Redesigning a minibinder against a VapC toxin

The target is a bacterial VapC family toxin from a type II toxin-antitoxin system.

Target sequence: MNVLLDTHVLLWTLADSRKLSPAAVRVYQNPGNVIYVSAASFWEIGIKISLGKLSLHTANWTGELGKELELNGIRWLPIELAHCALVATLPFHHRDPFDRLLVAQALHEGMALMTADAALAAYEIKVVW

Starting minibinder sequence: SEKERMEKEIKELLKEFKEVLKEAKKVAKKLKGEKRKAFERYISSKQYLVEEALENGPLDVRIAQIKTQTELIRRSAEEAKAAQ

The two are predicted to dock like this:
Amino acid sequence: MNVLLDTHVLLWTLADSRKLSPAAVRVYQNPGNVIYVSAASFWEIGIKISLGKLSLHTANWTGELGKELELNGIRWLPIELAHCALVATLPFHHRDPFDRLLVAQALHEGMALMTADAALAAYEIKVVW
Amino acid sequence: SEKERMEKEIKELLKEFKEVLKEAKKVAKKLKGEKRKAFERYISSKQYLVEEALENGPLDVRIAQIKTQTELIRRSAEEAKAAQ
């Protein structure tokens, strides 16, 4: 199963793993799953740090997250024009622009979305939590 | 048996993991304020993941994760120490 992490799940994996659900942990434990992280999540994290709304354990968070992705075999998902086009047609079940882009990516790529936000299930994507 | 070999490897890897945790905790004590709190939370998160959350998973996955988390903690501690 191809699984896209939302931004909060990515951050919890890095520095607050007690917040991961048992189902989320089981996804990491199953080698048949391929886990992806979106460029949109890194952009969201950068914005939140610049606004003073997020502080991480290291100033080199991009380097450390990059190494975590590499060592765990987690794949990078860039933002493509098709993802942007799909966002424009999404109904407004949810208004957060970062979450809307992640939903569009999950829909276009046929991925499940790992998120604690049950409201995103309204988009007819597979939600894992 | 293969299972016995993997269980022995896990035991040795956990020993190394605990040594790296101990060194990371020493580095954390030299940090101040929010940097110390954030680094301590990071260490605690990785310890929980390795020692509790993944404990009952498939043995080959556990081996890979112990190696990965040990390397990540080692690198983060070295970087934090160098930044002082």

All structures and changes in binding described here are computed predictions, not laboratory measurements.

The first variant, Gly57→Asn + Gln69→His, is predicted to make the binder stick to the target much less tightly. In the starting design, the binder's Gly57 sits in a loop and grazes target Gln29, while Gln69 on helix 3 brushes target Glu68 and Asn72. The variant has no reliable bound pose, so its contacts are unknown. Glycine allows backbone angles that the loop may need, but either replacement could be responsible.

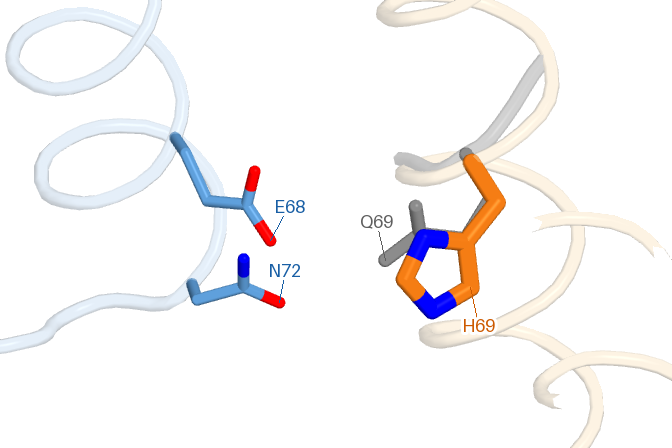
Gln69→His is overlaid on the earlier pose near target Glu68 and Asn72, with the old side chain gray, the new one orange and target residues blue. In every panel, a dashed line is a polar contact in that particular model; the description keeps to bonds found in a majority of the models.

The Ala53→Val + Pro58→Leu variant's modelled binding falls far short of the starting design's. The binder's Ala53, on helix 2, lightly touches target Val25 and Gln29, and its loop residue Pro58 just reaches the same glutamine. Such faint contacts do not explain why the variant cannot be placed with confidence. Valine suits helices less well than alanine, and losing proline frees the backbone, so the binder's own shape may suffer.

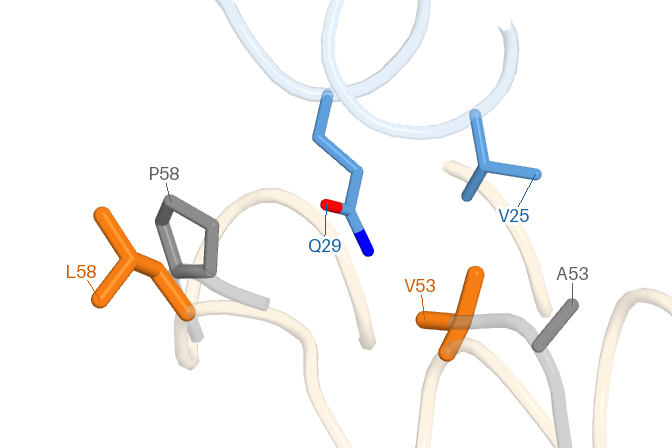
Ala53→Val + Pro58→Leu is overlaid on the earlier pose beside target Val25 and Gln29.

Owing to Tyr48→Leu + Gly57→Val, the computed complex weakens. Tyr48 on binder helix 2 rests against target Ser17 and Arg18, and leucine lacks its broad, flat ring. Valine also restricts the loop where glycine sat. With the new pose uncertain, the two effects cannot be separated.

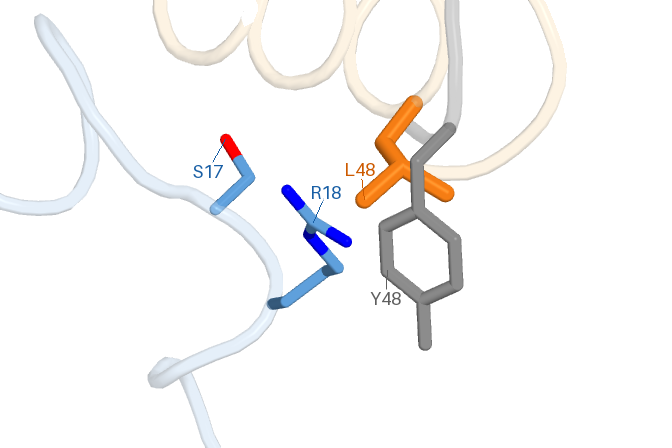
Tyr48→Leu is shown with target Ser17 and Arg18.

If the binder takes on Gln65→Phe + Leu72→Gln, both on helix 3, its engagement with the target is expected to stay about the same. Position 65 trades a hydrogen bond to target Asn72 for packing against target Gln29. The binder's Leu72 lies against target Lys67, Glu68 and Leu71; glutamine keeps the Glu68 and Leu71 contacts and hydrogen-bonds to the target's Glu68 backbone and Asn72.

Elsewhere, binder Arg41 gains contact with target Ala15, as does binder Tyr42 with target Glu68, while binder Ser45 and Ser76 let go of target Asp16 and Glu64, respectively. Gains and losses appear to cancel, and neither replacement is kept.

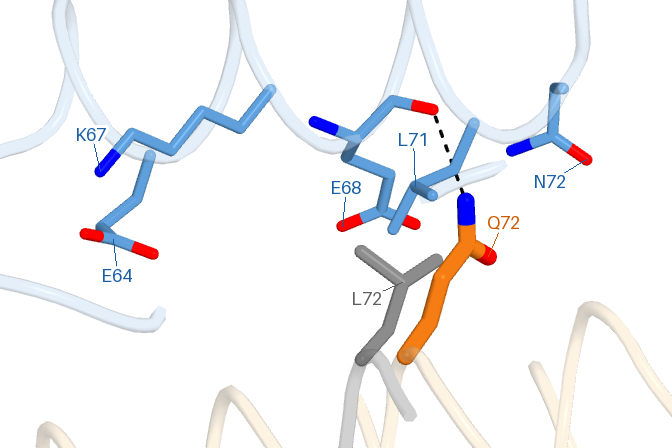
Leu72→Gln is shown among target Glu64, Lys67, Glu68, Leu71 and Asn72.

Put simply, Ser44→Met is predicted to loosen the binder's hold greatly. Ser44 on helix 2 only skims target Arg18, and the methionine variant settles into no dependable pose. A longer, nonpolar side chain may be a poor neighbor for that charged group.

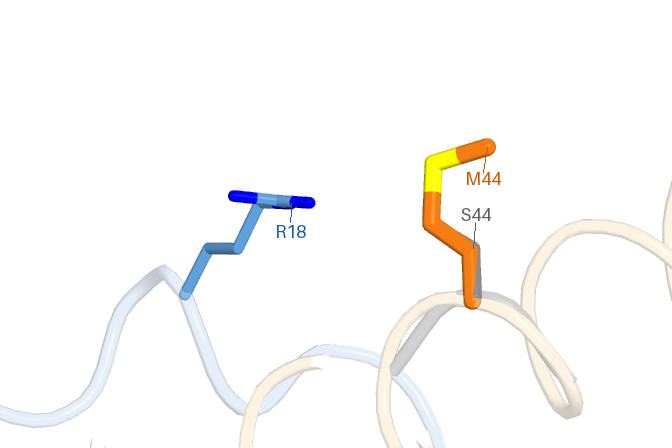
Ser44→Met is overlaid on the earlier pose next to target Arg18.

The Lys46→Tyr variant's predicted binding underperforms the starting design by a wide margin. Lys46 on binder helix 2 forms a salt bridge with target Glu68. Tyrosine's contacts cannot be determined, but it removes the positive charge and adds a rigid ring, and either could account for the loss.

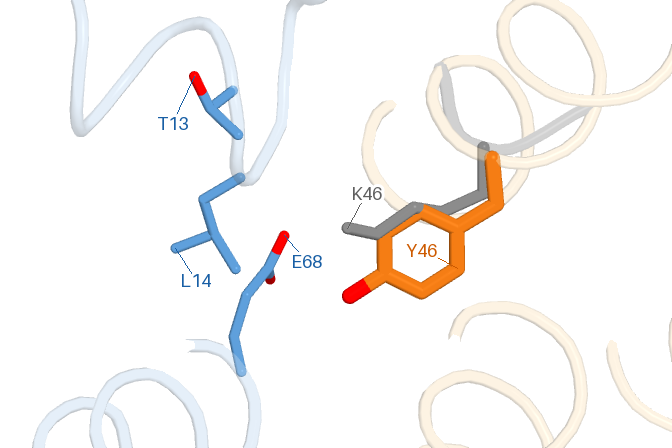
Lys46→Tyr is overlaid on the earlier pose with target Thr13, Leu14 and Glu68.

With Ala38→Arg + Tyr48→Phe, the modelled complex weakens sharply. On binder helix 2, Ala38 sits against target His57 and Tyr48 against target Ser17 and Arg18; afterward, no clear arrangement emerges. Arginine may crowd the histidine, or the tyrosine hydroxyl may matter more than its contacts suggest.

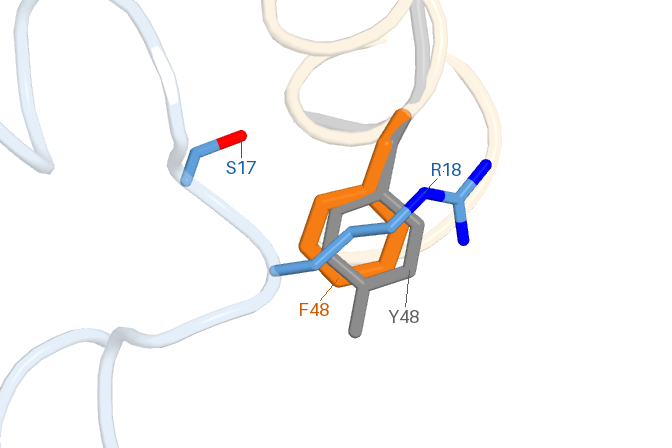
Tyr48→Phe is overlaid on the earlier pose beside target Ser17 and Arg18.

If the binder takes on Leu49→Ile, its engagement is expected to be impaired. Leu49 on helix 2 makes only glancing contact with target Ser17, which does little to explain the result, and the variant's pose is unresolved. Isoleucine is the same size but branches closer to the backbone, which may fit this helix less well.

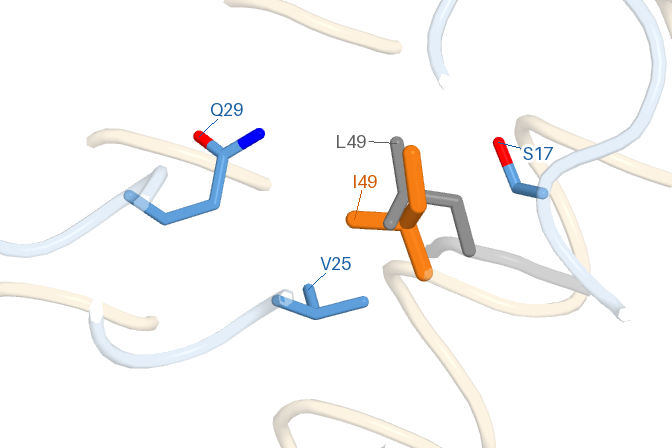
Leu49→Ile is shown with target Ser17, Val25 and Gln29.

In short, Phe39→Pro + Ser44→Val makes the binder stick far less tightly in the prediction. The binder's Phe39 leans on target His57 and its Ser44 lies near target Arg18, but the variant cannot be reliably positioned. Proline is a natural suspect because it removes the aromatic ring and could distort helix 2, though valine may contribute.

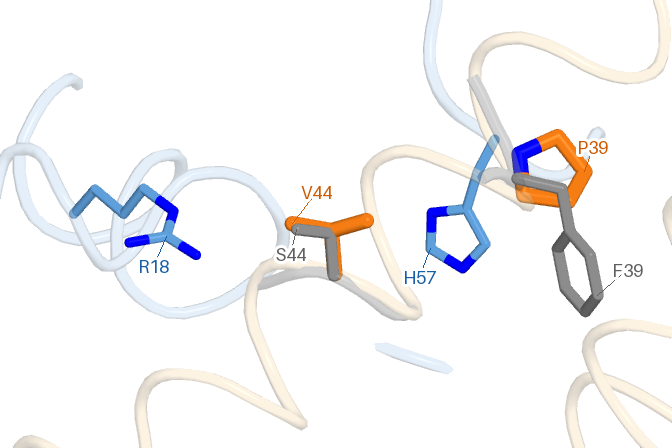
Phe39→Pro + Ser44→Val is overlaid on the earlier pose with target Arg18 and His57.

The Ser45→Val + Gln65→His variant's computed binding trails far behind the starting design's. Ser45 on binder helix 2 nestles against target Ala15 and Asp16, hydrogen-bonding to the target's Asp16 and Ser17 backbone and to the Ser17 side chain. Valine has no hydroxyl to offer this polar site. Binder Gln65's bond to target Asn72 is also at stake, and no trustworthy pose shows what survives.

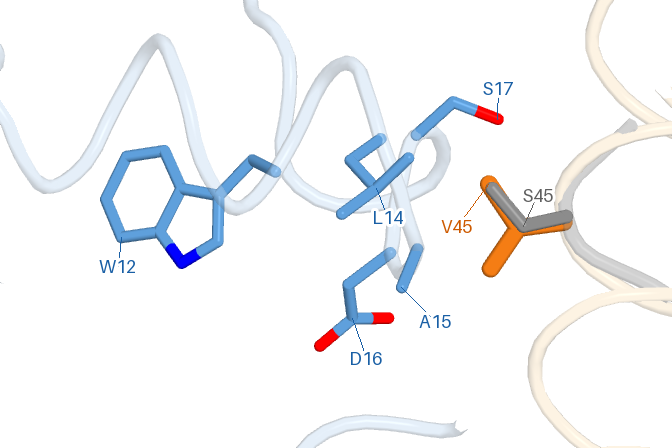
Ser45→Val is overlaid on the earlier pose near target Ala15, Asp16 and Ser17.

Owing to Ser44→Tyr, the predicted complex becomes much weaker. The binder's light contact with target Arg18 gives way to an uncertain pose. Methionine and tyrosine have each done poorly alone here, as has valine in a pair, suggesting that the position suits something small and polar.

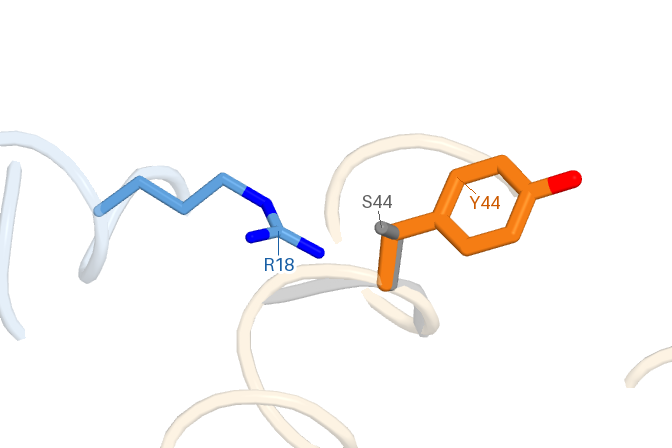
Ser44→Tyr is overlaid on the earlier pose beside target Arg18.

If the binder takes on Phe39→Tyr, its engagement is expected to be preserved. Either ring rests on target His57, so the added hydroxyl seems to be tolerated. Binder Tyr42 gains a hydrogen bond to target Glu68, while binder Ser76 loses its bond to target Glu64. The starting design remains the best design so far.

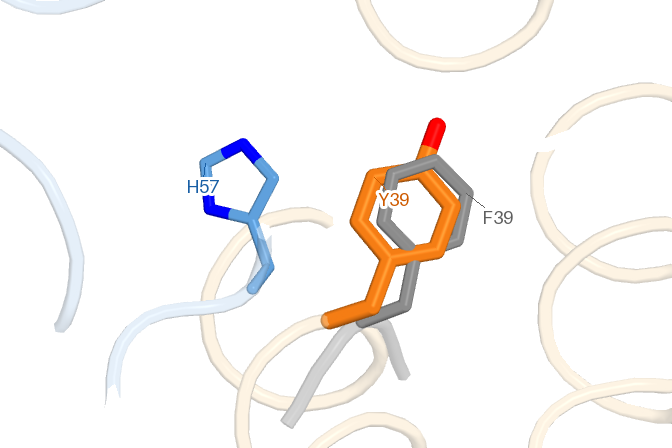
Phe39→Tyr is shown with target His57.

Put simply, Ser45→Arg + Thr68→Arg is predicted to make the binder hold on much less tightly. Besides changing the closely fitted Ser45, this removes Thr68 on helix 3, which touches target Leu71 and hydrogen-bonds to its backbone. No convincing pose results, perhaps because a long, charged side chain cannot fit at one or both sites.

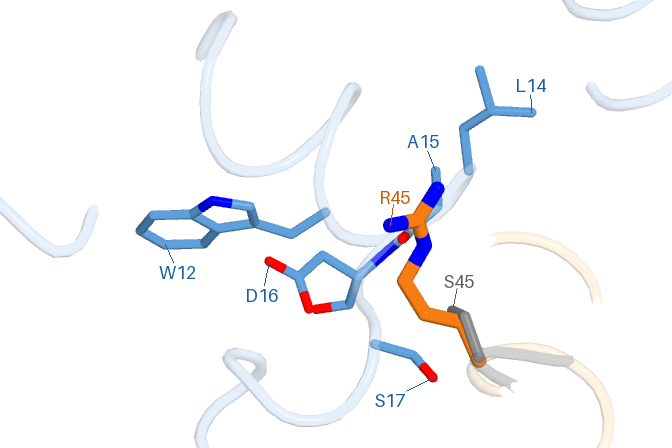
Ser45→Arg is overlaid on the earlier pose near target Ala15, Asp16 and Ser17.

The Tyr42→Ile + Tyr48→Ser variant's modelled binding greatly underperforms the best design so far. On binder helix 2, Tyr42 covers target His57 and Tyr48 covers target Ser17 and Arg18. The new contacts are unknown, but lost aromatic surface is a plausible cause. Every variant altering Tyr48 has fared worse, though always with another replacement alongside.

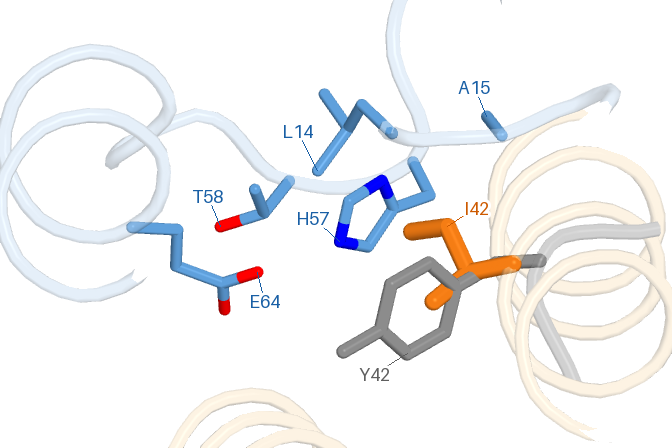
Tyr42→Ile is overlaid on the earlier pose among target Leu14, Ala15, His57, Thr58 and Glu64.

As a result of Arg75→Gln, the computed complex weakens greatly. Arg75 on binder helix 3 lies along target Lys67, bringing like charges close together. Neutral glutamine should ease that repulsion, yet the variant has no well-defined pose. Arginine's packing, or its role within the binder, may outweigh the electrostatic cost.

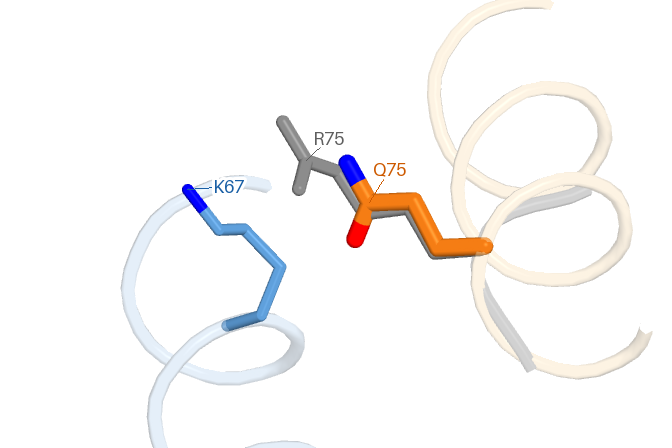
Arg75→Gln is overlaid on the earlier pose next to target Lys67.

If the binder takes on Ala38→Leu + Gln69→Tyr, its engagement is expected to be enhanced. Where alanine meets only target His57, leucine spreads across the target's Ser55, Leu56 and His57. Tyr69, like the glutamine before it, just brushes target Glu68 and Asn72. Binder Val61 picks up target Pro31, and binder Gln65 loses its hydrogen bond to target Asn72. Leucine's wider nonpolar contact may explain the gain, but neither replacement is tested alone. Both are carried forward.

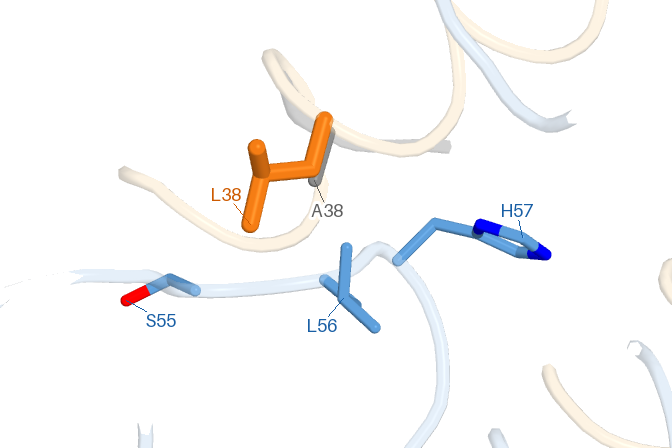
Ala38→Leu is shown with target Ser55, Leu56 and His57.

Put simply, Glu52→Phe is predicted to make the binder stick far more tightly than the best design so far. Glu52 on helix 2 has no lasting contact with the target, whereas phenylalanine settles against target Pro22, Val25 and Arg26. Proline, valine and the carbon stem of arginine offer a nonpolar surface that probably suits a ring much better than a carboxylate. Hydrogen bonds also appear from binder Ser44 to target Arg18, and from the binder's Gln65 and Leu49 backbone to target Gln29. The replacement is kept.

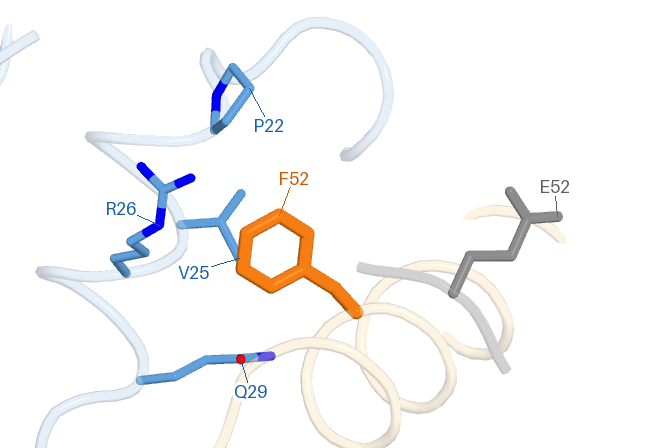
Glu52→Phe is shown with target Pro22, Val25, Arg26 and Gln29.

The best design overall carries Ala38→Leu + Glu52→Phe + Gln69→Tyr. Its interface is modelled with confidence, and its predicted binding is far better than the starting design's.

Final sequence: SEKERMEKEIKELLKEFKEVLKEAKKVAKKLKGEKRKLFERYISSKQYLVEFALENGPLDVRIAQIKTYTELIRRSAEEAKAAQ

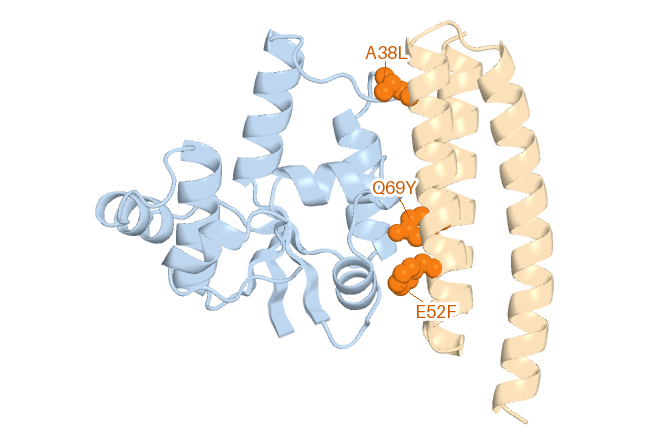
The whole final complex is shown with the target pale blue, the binder pale orange and the side chains that differ from the start as orange spheres.

Against this target, the predictions favor nonpolar packing on either side of a polar center along binder helix 2. The clearest gain is phenylalanine at position 52, facing target Pro22, Val25 and Arg26. Around target His57, the favored design has Leu38, Tyr42 and an aromatic ring at 39, where phenylalanine and tyrosine serve about equally. Between these patches, it keeps small, hydrogen-bonding serines at 44 and 45 for the target's Ala15 to Arg18 stretch, a positive Lys46 for target Glu68, and Tyr48 and Leu49 against target Ser17.

On helix 3, the favored design holds target Lys67, Glu68 and Leu71 with Thr68, Leu72 and Arg75, while its Gln65 and Tyr69 hydrogen-bond to target Gln29 and Asn72, respectively. Positions 65 and 72 show some latitude when changed together. The predictions argue against bulk at binder position 44, isoleucine at 49, and giving up Lys46 or Arg75, even though the latter sits beside a like charge. Less directly, because the evidence comes from paired replacements, they also discourage enlarging Ser45, replacing Tyr42 or Tyr48, putting arginine at 38 or proline in helix 2, and disturbing the binder's loop at Gly57 and Pro58.